# Side-chain replacements in a nanobody against a Bacteroidota PIN domain nuclease

The starting design was a 123-residue nanobody (VHH) modelled against a helical surface of its target, a PIN domain nuclease from Bacteroidota.

Target sequence: MGSKILIDTNVAIGYIGNCLSIQSMSKMDNLLDAQYHLSVINKIELLGYPNLEKVEEIKFNLFVNHSIMHQIDNKTIEKTIDIRKKHRIKLPDAILAATCLVNGLDILTLNTKDFKNIKGLKVIQPDSI

Starting nanobody: QVQLVESGGGLVQAGGSLRLSCAASGFTSSIRAEGWYRQAPGKEREFVAAIDVSTGTTYYADSVKGRFTISRDNAKNTVYLQMNSLKPEDTAVYYCAVIGVLRRYLDPDGIYWGQGTQVTVSS

Co-folded model of the target and the binder:
């Protein structure tokens, strides 16, 4: 169960920037050694982040290239539509939620309220891994 | 144990060429890039070039694009920096560096540093 985790952009930025708690950083090390999932939305947000220094760009590319990357396929599109009919949620977040539901993933995020009350979606904070 | 062994620094005439080498051992994560930074006297350390060890993707500072080429021999775990058309402003201590995502073997910025090799470009 915990081995199928999609990492939200804010967690990735926090980890790479060394801004998470000591416990969260250690738990992320173990997760990243194993297996982690991203959406193409996360790739776009990470690599499209403005004003990256060269070292940050390199770290973000390393992080993206090691992930299991999920495209936005027809099943994900249909699930995203269903979520947006039922919830006030921004389009990128709805796509992440849909990606998780379609692929049996939990979402790891700093902003748990963004995903609150989406049926079937397990939402995890780094501090609670 | 992790180790970076640098070589190839020295004195060279402006317009000349020099090749730096860095043998890396003990790094177990494939989620890394290997490359070079440099520091001139009185200046901050600056990025020069790096190569992703898994994909071969290369990165260059704007100041060296077209003149420097980074490459890697995977069998030898060795990264090379070919420096052509050298200018006096390329004079610096060049540091081999490993840039990683995982914190093992790295400083708080996610970088492991070599000891450095002096490159001096005379007119």
């Amino acid at each position: 169960m915990g081995s199928k985790i999609l990492i939200d952009t804010n967690v990735a930025i926090g980890y790479i920037g060394n801004c998470l708690s000591i416990q969260s950083m250690s738990k992320m090390d173990n997760l990243l050694d194993a297996q982690y999932h991203l959406s193409v939305i996360n790739k776009i947000e990470l690599l499209g982040y403005p004003n990256l220094e060269k070292v940050e760009e390199i770290k973000f590319n390393l992080f993206v290239n090691h992930s299991i990357m999920h495209q936005i396929d027809n099943k994900t599109i249909e699930k995203t539509i269903d979520i947006r009919k039922k919830h006030r949620i921004k389009l990128p977040d709805a796509i992440l939620a849909a990606t998780c539901l379609v692929n049996g993933l939990d979402i790891l995020t700093l902003n748990t309220k963004d995903f609150k009350n989406i049926k079937g979606l397990k939402v995890i904070q780094p501090d609670s891994i | 144990q992790v180790q970076l062994v640098e070589s190839g620094g020295g004195l060279v005439q402006a317009g000349g060429s020099l090749r730096l080498s860095c043998a890396a051992s003990g790094f177990t994560s494939s989620i890394r890039a290997e490359g070079w930074y440099r520091q001139a006297p009185g200046k901050e350390r600056e990025f020069v070039a790096a190569i992703d060890v898994s994909t071969g993707t290369t990165y260059y500072a704007d100041s060296v694009k077209g003149r420097f080429t980074i490459s890697r021999d995977n069998a030898k775990n060795t990264v090379y920096l070919q420096m052509n058309s050298l200018k006096p402003e390329d004079t610096a201590v060049y540091y081999c560096a490993v840039i990683g995502v995982l914190r093992r073997y790295l400083d708080p910025d996610g970088i492991y540093w070599g000891q450095g090799t002096q490159v001096t470009v005379s007119s």

CDR3 supplied most of the interface. Its Val101 lay among target Tyr15, Lys59, Leu62 and Phe63, Leu102 rested on target Leu32, and Arg104 formed a salt bridge with target Asp33. CDR1, CDR2 and framework Phe47 lined the target's helical stretch from Lys54 to His66. Residues are numbered sequentially along each chain, not by an antibody scheme.

Nothing was measured experimentally; all structures and binding effects are computational predictions. Each round modified the best design so far, called the baseline.

Round 1. With T55S in CDR2, predicted binding came out about equal to the baseline. Threonine and serine, both short and polar, only grazed target Asn65, so the lost methyl group apparently had little to do. Thr55 was retained.

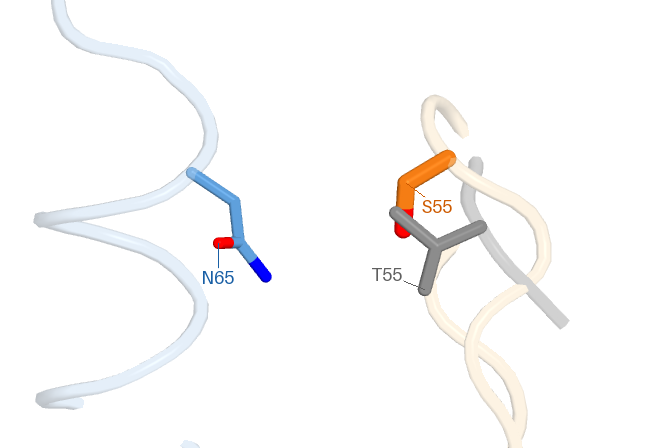
T55S beside target Asn65, with the old side chain in gray, the new one in orange and the target in blue. Throughout, dashed lines are the polar contacts of just the one model drawn; only those that persist from model to model count as bonds in the text.

Round 2. The V101L variant seemed, in the model, to bind more strongly than the baseline. This CDR3 residue kept its backbone hydrogen bond to target Tyr15 and its packing against Tyr15, Leu62 and Phe63, while exchanging Lys59 for Ile16. Nearby, binder Leu102 reached target Asp33, and binder Arg103 and Arg104 gained backbone hydrogen bonds to target Asp29. The longer leucine probably filled the hydrophobic pocket better, and it was carried forward.

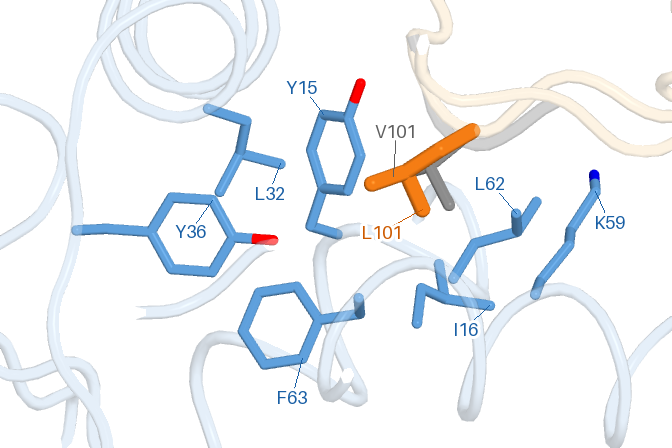
V101L among target Tyr15, Ile16, Lys59, Leu62 and Phe63.

Round 3. Computed affinity following S30R in CDR1 was maintained relative to the baseline. Serine had brushed target His66, whereas arginine hydrogen-bonded to the backbone of target Asp33. Binder Arg103 also gained a bond to the backbone of target Ile16. Such bonds may only repay the cost of displacing water, and the replacement was not kept.

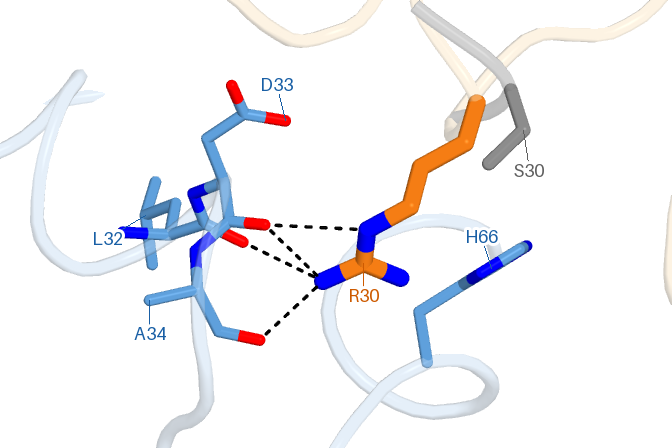
S30R with target Leu32, Asp33, Ala34 and His66.

Round 4. I99V in CDR3 left predicted binding essentially where it was. Both side chains lay against target Ile58 and Lys59, suggesting that the smaller valine covered the useful surface. Ile99 stayed.

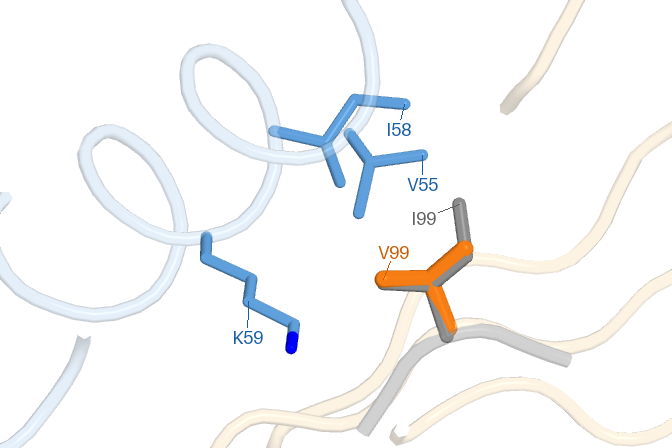
I99V with target Val55, Ile58 and Lys59.

Round 5. With I31T in CDR1, modelled binding came out level with the baseline. Threonine kept isoleucine's contact with target His66 but not Leu62, and binder Arg104 lost its backbone bond to target Asp29. Neither loss appeared decisive, and the baseline was unchanged.

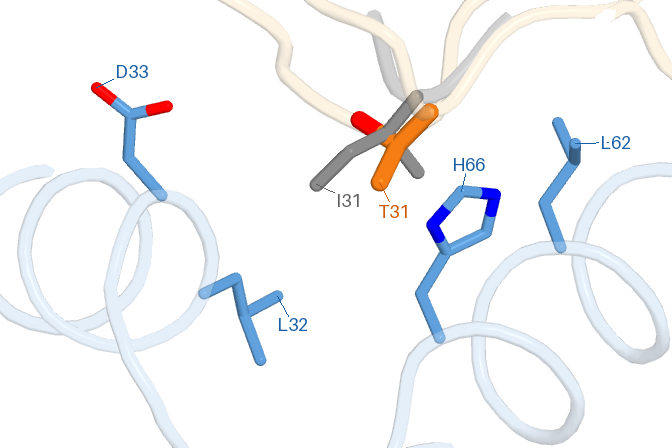
I31T with target Leu32, Asp33, Leu62 and His66.

Round 6. The T55Y/R103S/L106P variant was predicted to bind more strongly than the baseline. Binder Tyr55 lay against target Asn65 and His66, where threonine had hardly reached. In CDR3, Ser103 kept the backbone bonds to target Tyr15 and Asp29, gave up arginine's contact with Met25, and added a hydrogen bond to Asp29. It also removed a positive charge near target Lys59. Binder position 106 made no lasting contact either way, while Leu101 gained packing on target Lys59 and Leu102 on target Asp29. Broader packing and reduced repulsion are both plausible causes, but no replacement was isolated. All three were carried forward.

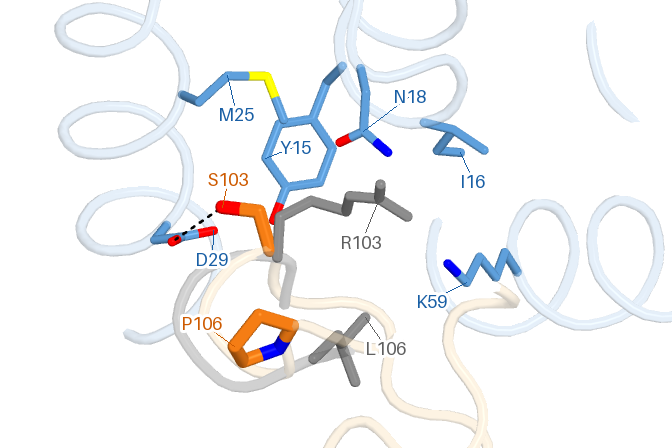
R103S and L106P, with target residues including Tyr15, Met25, Asp29 and Lys59.

Round 7. Predicted affinity following L101W decreased sharply from the baseline. Leucine had touched target Tyr15, Ile16, Leu32, Lys59, Leu62 and Phe63; tryptophan kept only Leu32 and lost the backbone bond to Tyr15. Binder Leu102 and Ser103 also lost contacts, although binder Asp109 gained a backbone bond to target Lys59. The indole was probably too bulky for the pocket and displaced the loop. Leu101 was retained.

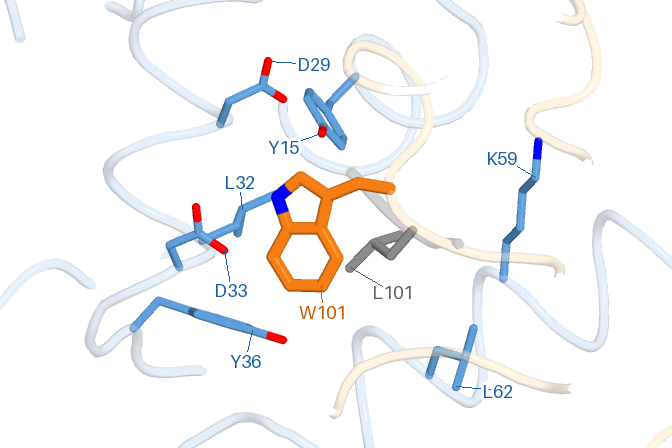
L101W with target Tyr15, Leu32, Lys59 and Leu62 among the residues drawn.

Round 8. S29F/Y55S/Y105G pushed computed binding downward. Binder Ser55 held target Asn65 but lost His66. In CDR1, Phe29 gave up serine's faint contact with target Asp33, and CDR3 position 105 had no stable contact before or after. Binder Arg104 traded its backbone bond to target Asp29 for a salt bridge. Lost tyrosine packing or a glycine-loosened loop could be responsible, but the effects were not separable. None was kept.

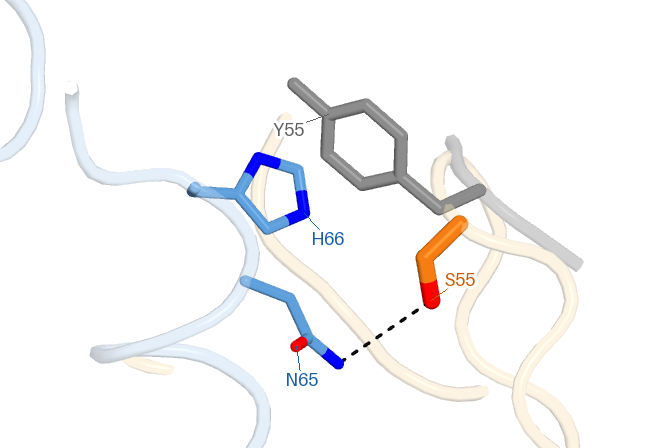
Y55S with target Asn65 and His66.

Round 9. With R32Q in CDR1, predicted binding came out about the same as the baseline. Both residues merely skimmed target Leu62, so charge here seemed unimportant. A backbone bond from binder Asp109 to target Lys59 appeared without evident benefit, and Arg32 stayed.

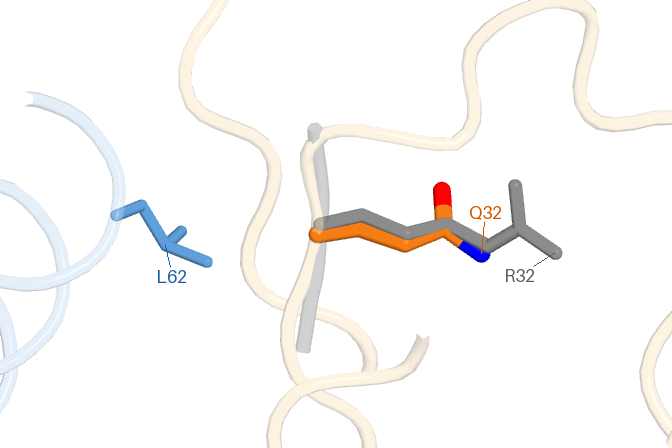
R32Q beside target Leu62.

Round 10. The G100Q variant appeared, by computation, to bind more strongly than the baseline. Like glycine, this CDR3 glutamine scarcely met target Lys59, and binder Leu101 lost its contact with target Leu32. The contacts do not explain the gain, though replacing a flexible glycine may have steadied the loop. Gln100 joined the baseline.

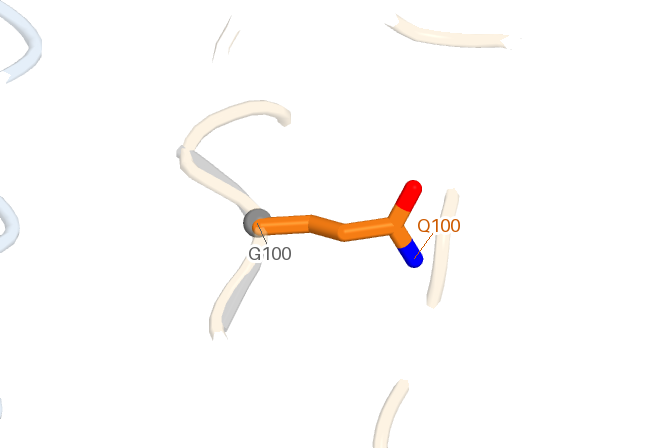
G100Q, with no target residue near enough to be drawn.

Round 11. Expected affinity following L101I decreased relative to the baseline. Isoleucine reached target Leu32 and made a backbone bond to Tyr15, but lost leucine's packing against Tyr15 and Leu62. Binder Ser103 also came away from target Tyr15, and binder Leu102 from target Asp33. Together with the valine result, this suggests that branching next to the backbone suits the pocket less well. Leu101 remained.

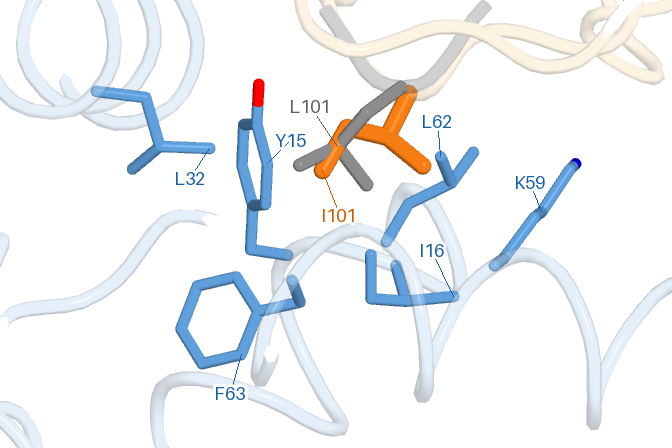
L101I among target Tyr15, Ile16, Leu32, Lys59, Leu62 and Phe63.

Round 12. S103N moved predicted binding downward. Asparagine preserved the backbone bonds and reached target Met25, but serine's additional hydrogen bond to target Asp29 disappeared, as did binder Leu102's packing on that residue. A small hydroxyl probably fitted beside the carboxylate better than a longer amide. Ser103 was retained.

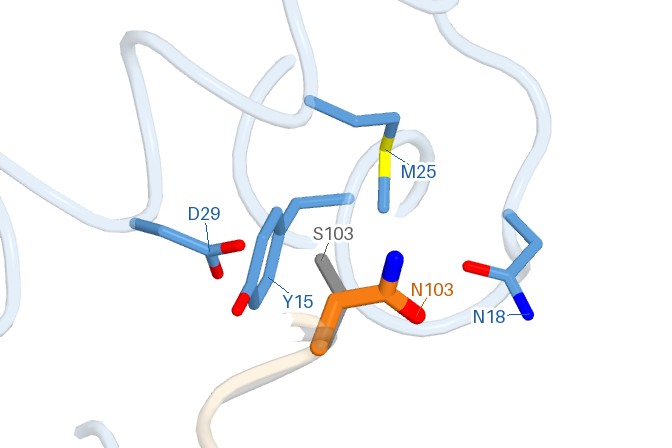
S103N with target Tyr15, Asn18, Met25 and Asp29.

Round 13. With Y55R, modelled binding came out close to the baseline. Arginine still lay against target His66 and replaced tyrosine's packing on target Asn65 with a hydrogen bond to its backbone. The exchange was apparently even, and Tyr55 stayed.

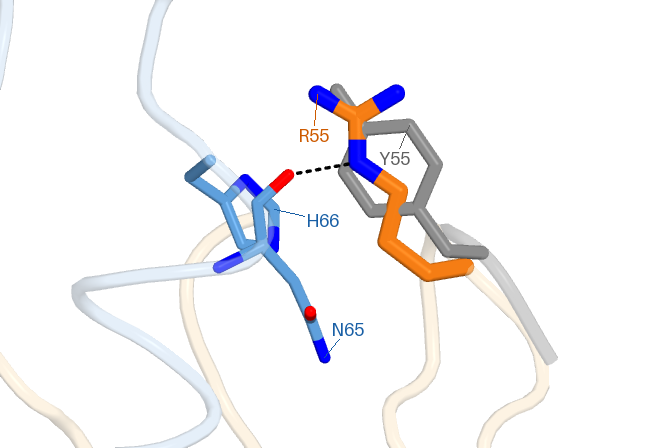
Y55R with target Asn65 and His66.

Round 14. The G110D variant was predicted to bind far less strongly than the baseline. This CDR3 glycine had only grazed target Val55. Aspartate packed against target Lys59 and formed a salt bridge with it, while binder Leu101 lost target Leu62. Adding a side chain may have distorted the loop or partly buried a charge, at a cost the salt bridge could not cover. Gly110 was kept.

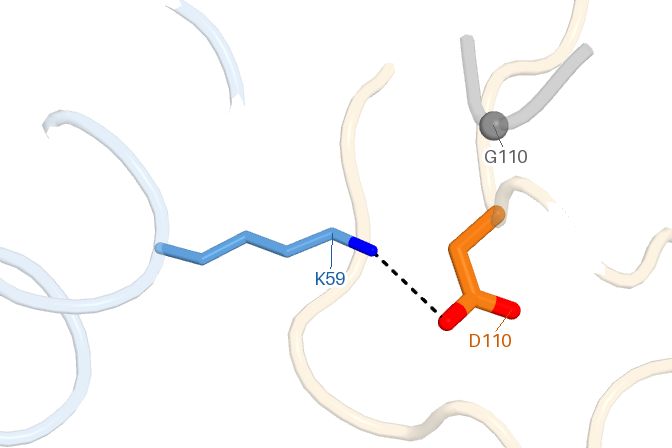
G110D beside target Lys59.

Round 15. Computed affinity following R104N fell below the baseline. Arginine had paired with target Asp33 and engaged target Asp29 through packing and a backbone bond. Asparagine hardly reached Asp29, and binder Leu102 lost its contact there too. The short, neutral amide seemed poorly matched to this acidic patch, and Arg104 remained.

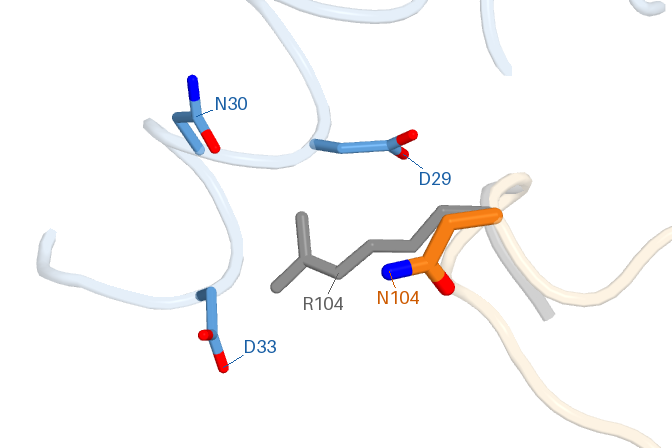
R104N with target Asp29, Asn30 and Asp33.

Round 16. Y55M pushed predicted binding neither up nor down. Methionine covered target Asn65 and His66 as tyrosine had, and binder Asp52 gained a hydrogen bond to His66. An aromatic ring therefore seemed unnecessary, but the baseline was unchanged.

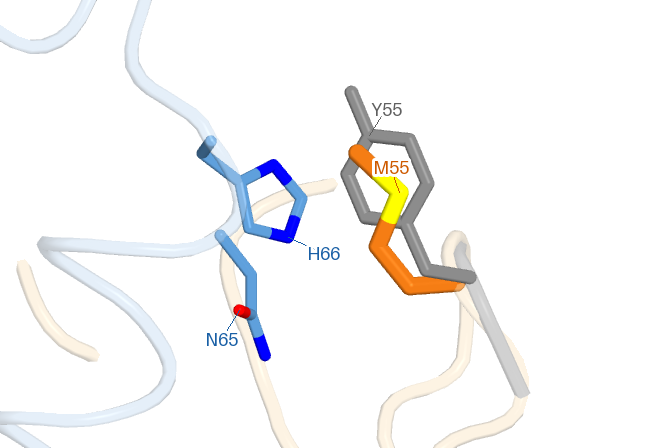
Y55M with target Asn65 and His66.

Round 17. With L102Y in CDR3, modelled binding came out weaker than for the baseline. Tyrosine kept leucine's packing against target Asp29, Leu32 and Asp33 and added a hydrogen bond to Asp33. Binder Leu101 and Asp109 also gained contacts, but binder Ser103 lost its backbone bond and packing with target Tyr15. The larger ring may have levered the loop off that anchor. Leu102 was retained.

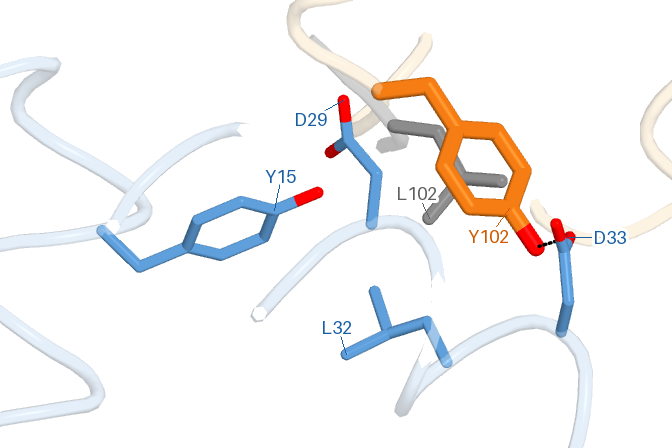
L102Y with target Tyr15, Asp29, Leu32 and Asp33.

Round 18. The Y55N/S103D/R104S variant seemed, in the prediction, to bind far less strongly than the baseline. Binder Asn55 lost tyrosine's packing on target Asn65 and His66. Binder Asp103 lost serine's bonds to target Tyr15 and Asp29, and binder Ser104 hydrogen-bonded to Asp29 but gave up the salt bridge to target Asp33. A more negative loop probably suited the acidic patch poorly, although individual effects were not resolved. The variant was discarded.

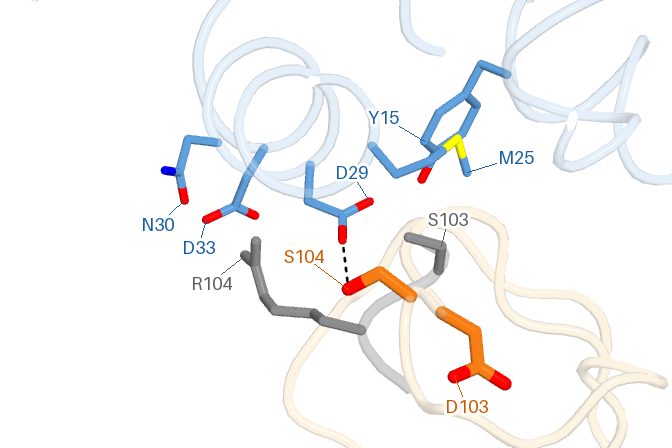
S103D and R104S with target Tyr15, Met25, Asp29, Asn30 and Asp33.

The best design was the baseline set in round 10, carrying T55Y/G100Q/V101L/R103S/L106P. It was predicted to bind far more strongly than the starting design, with a confidently modelled interface.

Final nanobody: QVQLVESGGGLVQAGGSLRLSCAASGFTSSIRAEGWYRQAPGKEREFVAAIDVSYGTTYYADSVKGRFTISRDNAKNTVYLQMNSLKPEDTAVYYCAVIQLLSRYPDPDGIYWGQGTQVTVSS

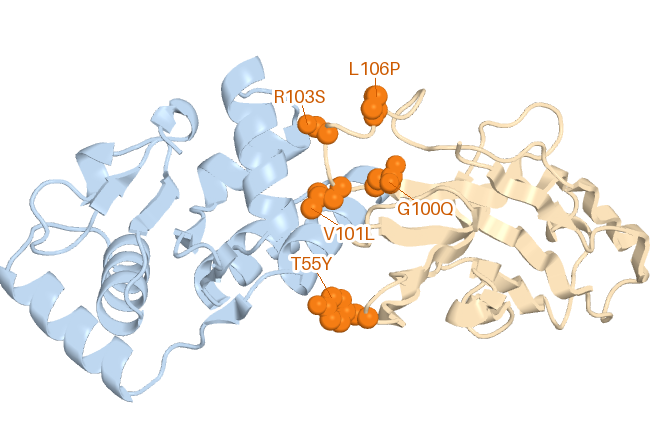
The final complex, with the target in pale blue, the binder in pale orange and side chains that differ from the start as orange spheres.

For this target, the predictions favor an interface carried by binder residues 101 to 104. Leucine is preferred at 101, in the pocket around target Tyr15, Ile16, Leu62 and Phe63, and at 102, over target Leu32. Serine at 103 and arginine at 104 complement target Asp29 and Asp33. Glutamine is favored over glycine at binder position 100, whereas glycine is favored over aspartate at 110. At the edge, tyrosine, methionine and arginine serve about equally at binder position 55, each long enough to reach target His66.

The predictions disfavor β-branched or very bulky residues at 101, tyrosine at 102, asparagine at 103 or 104, and probably negative charge facing the acidic patch. An added hydrogen bond or salt bridge did not improve predicted binding when CDR3 also lost packing against target Tyr15 or Leu62.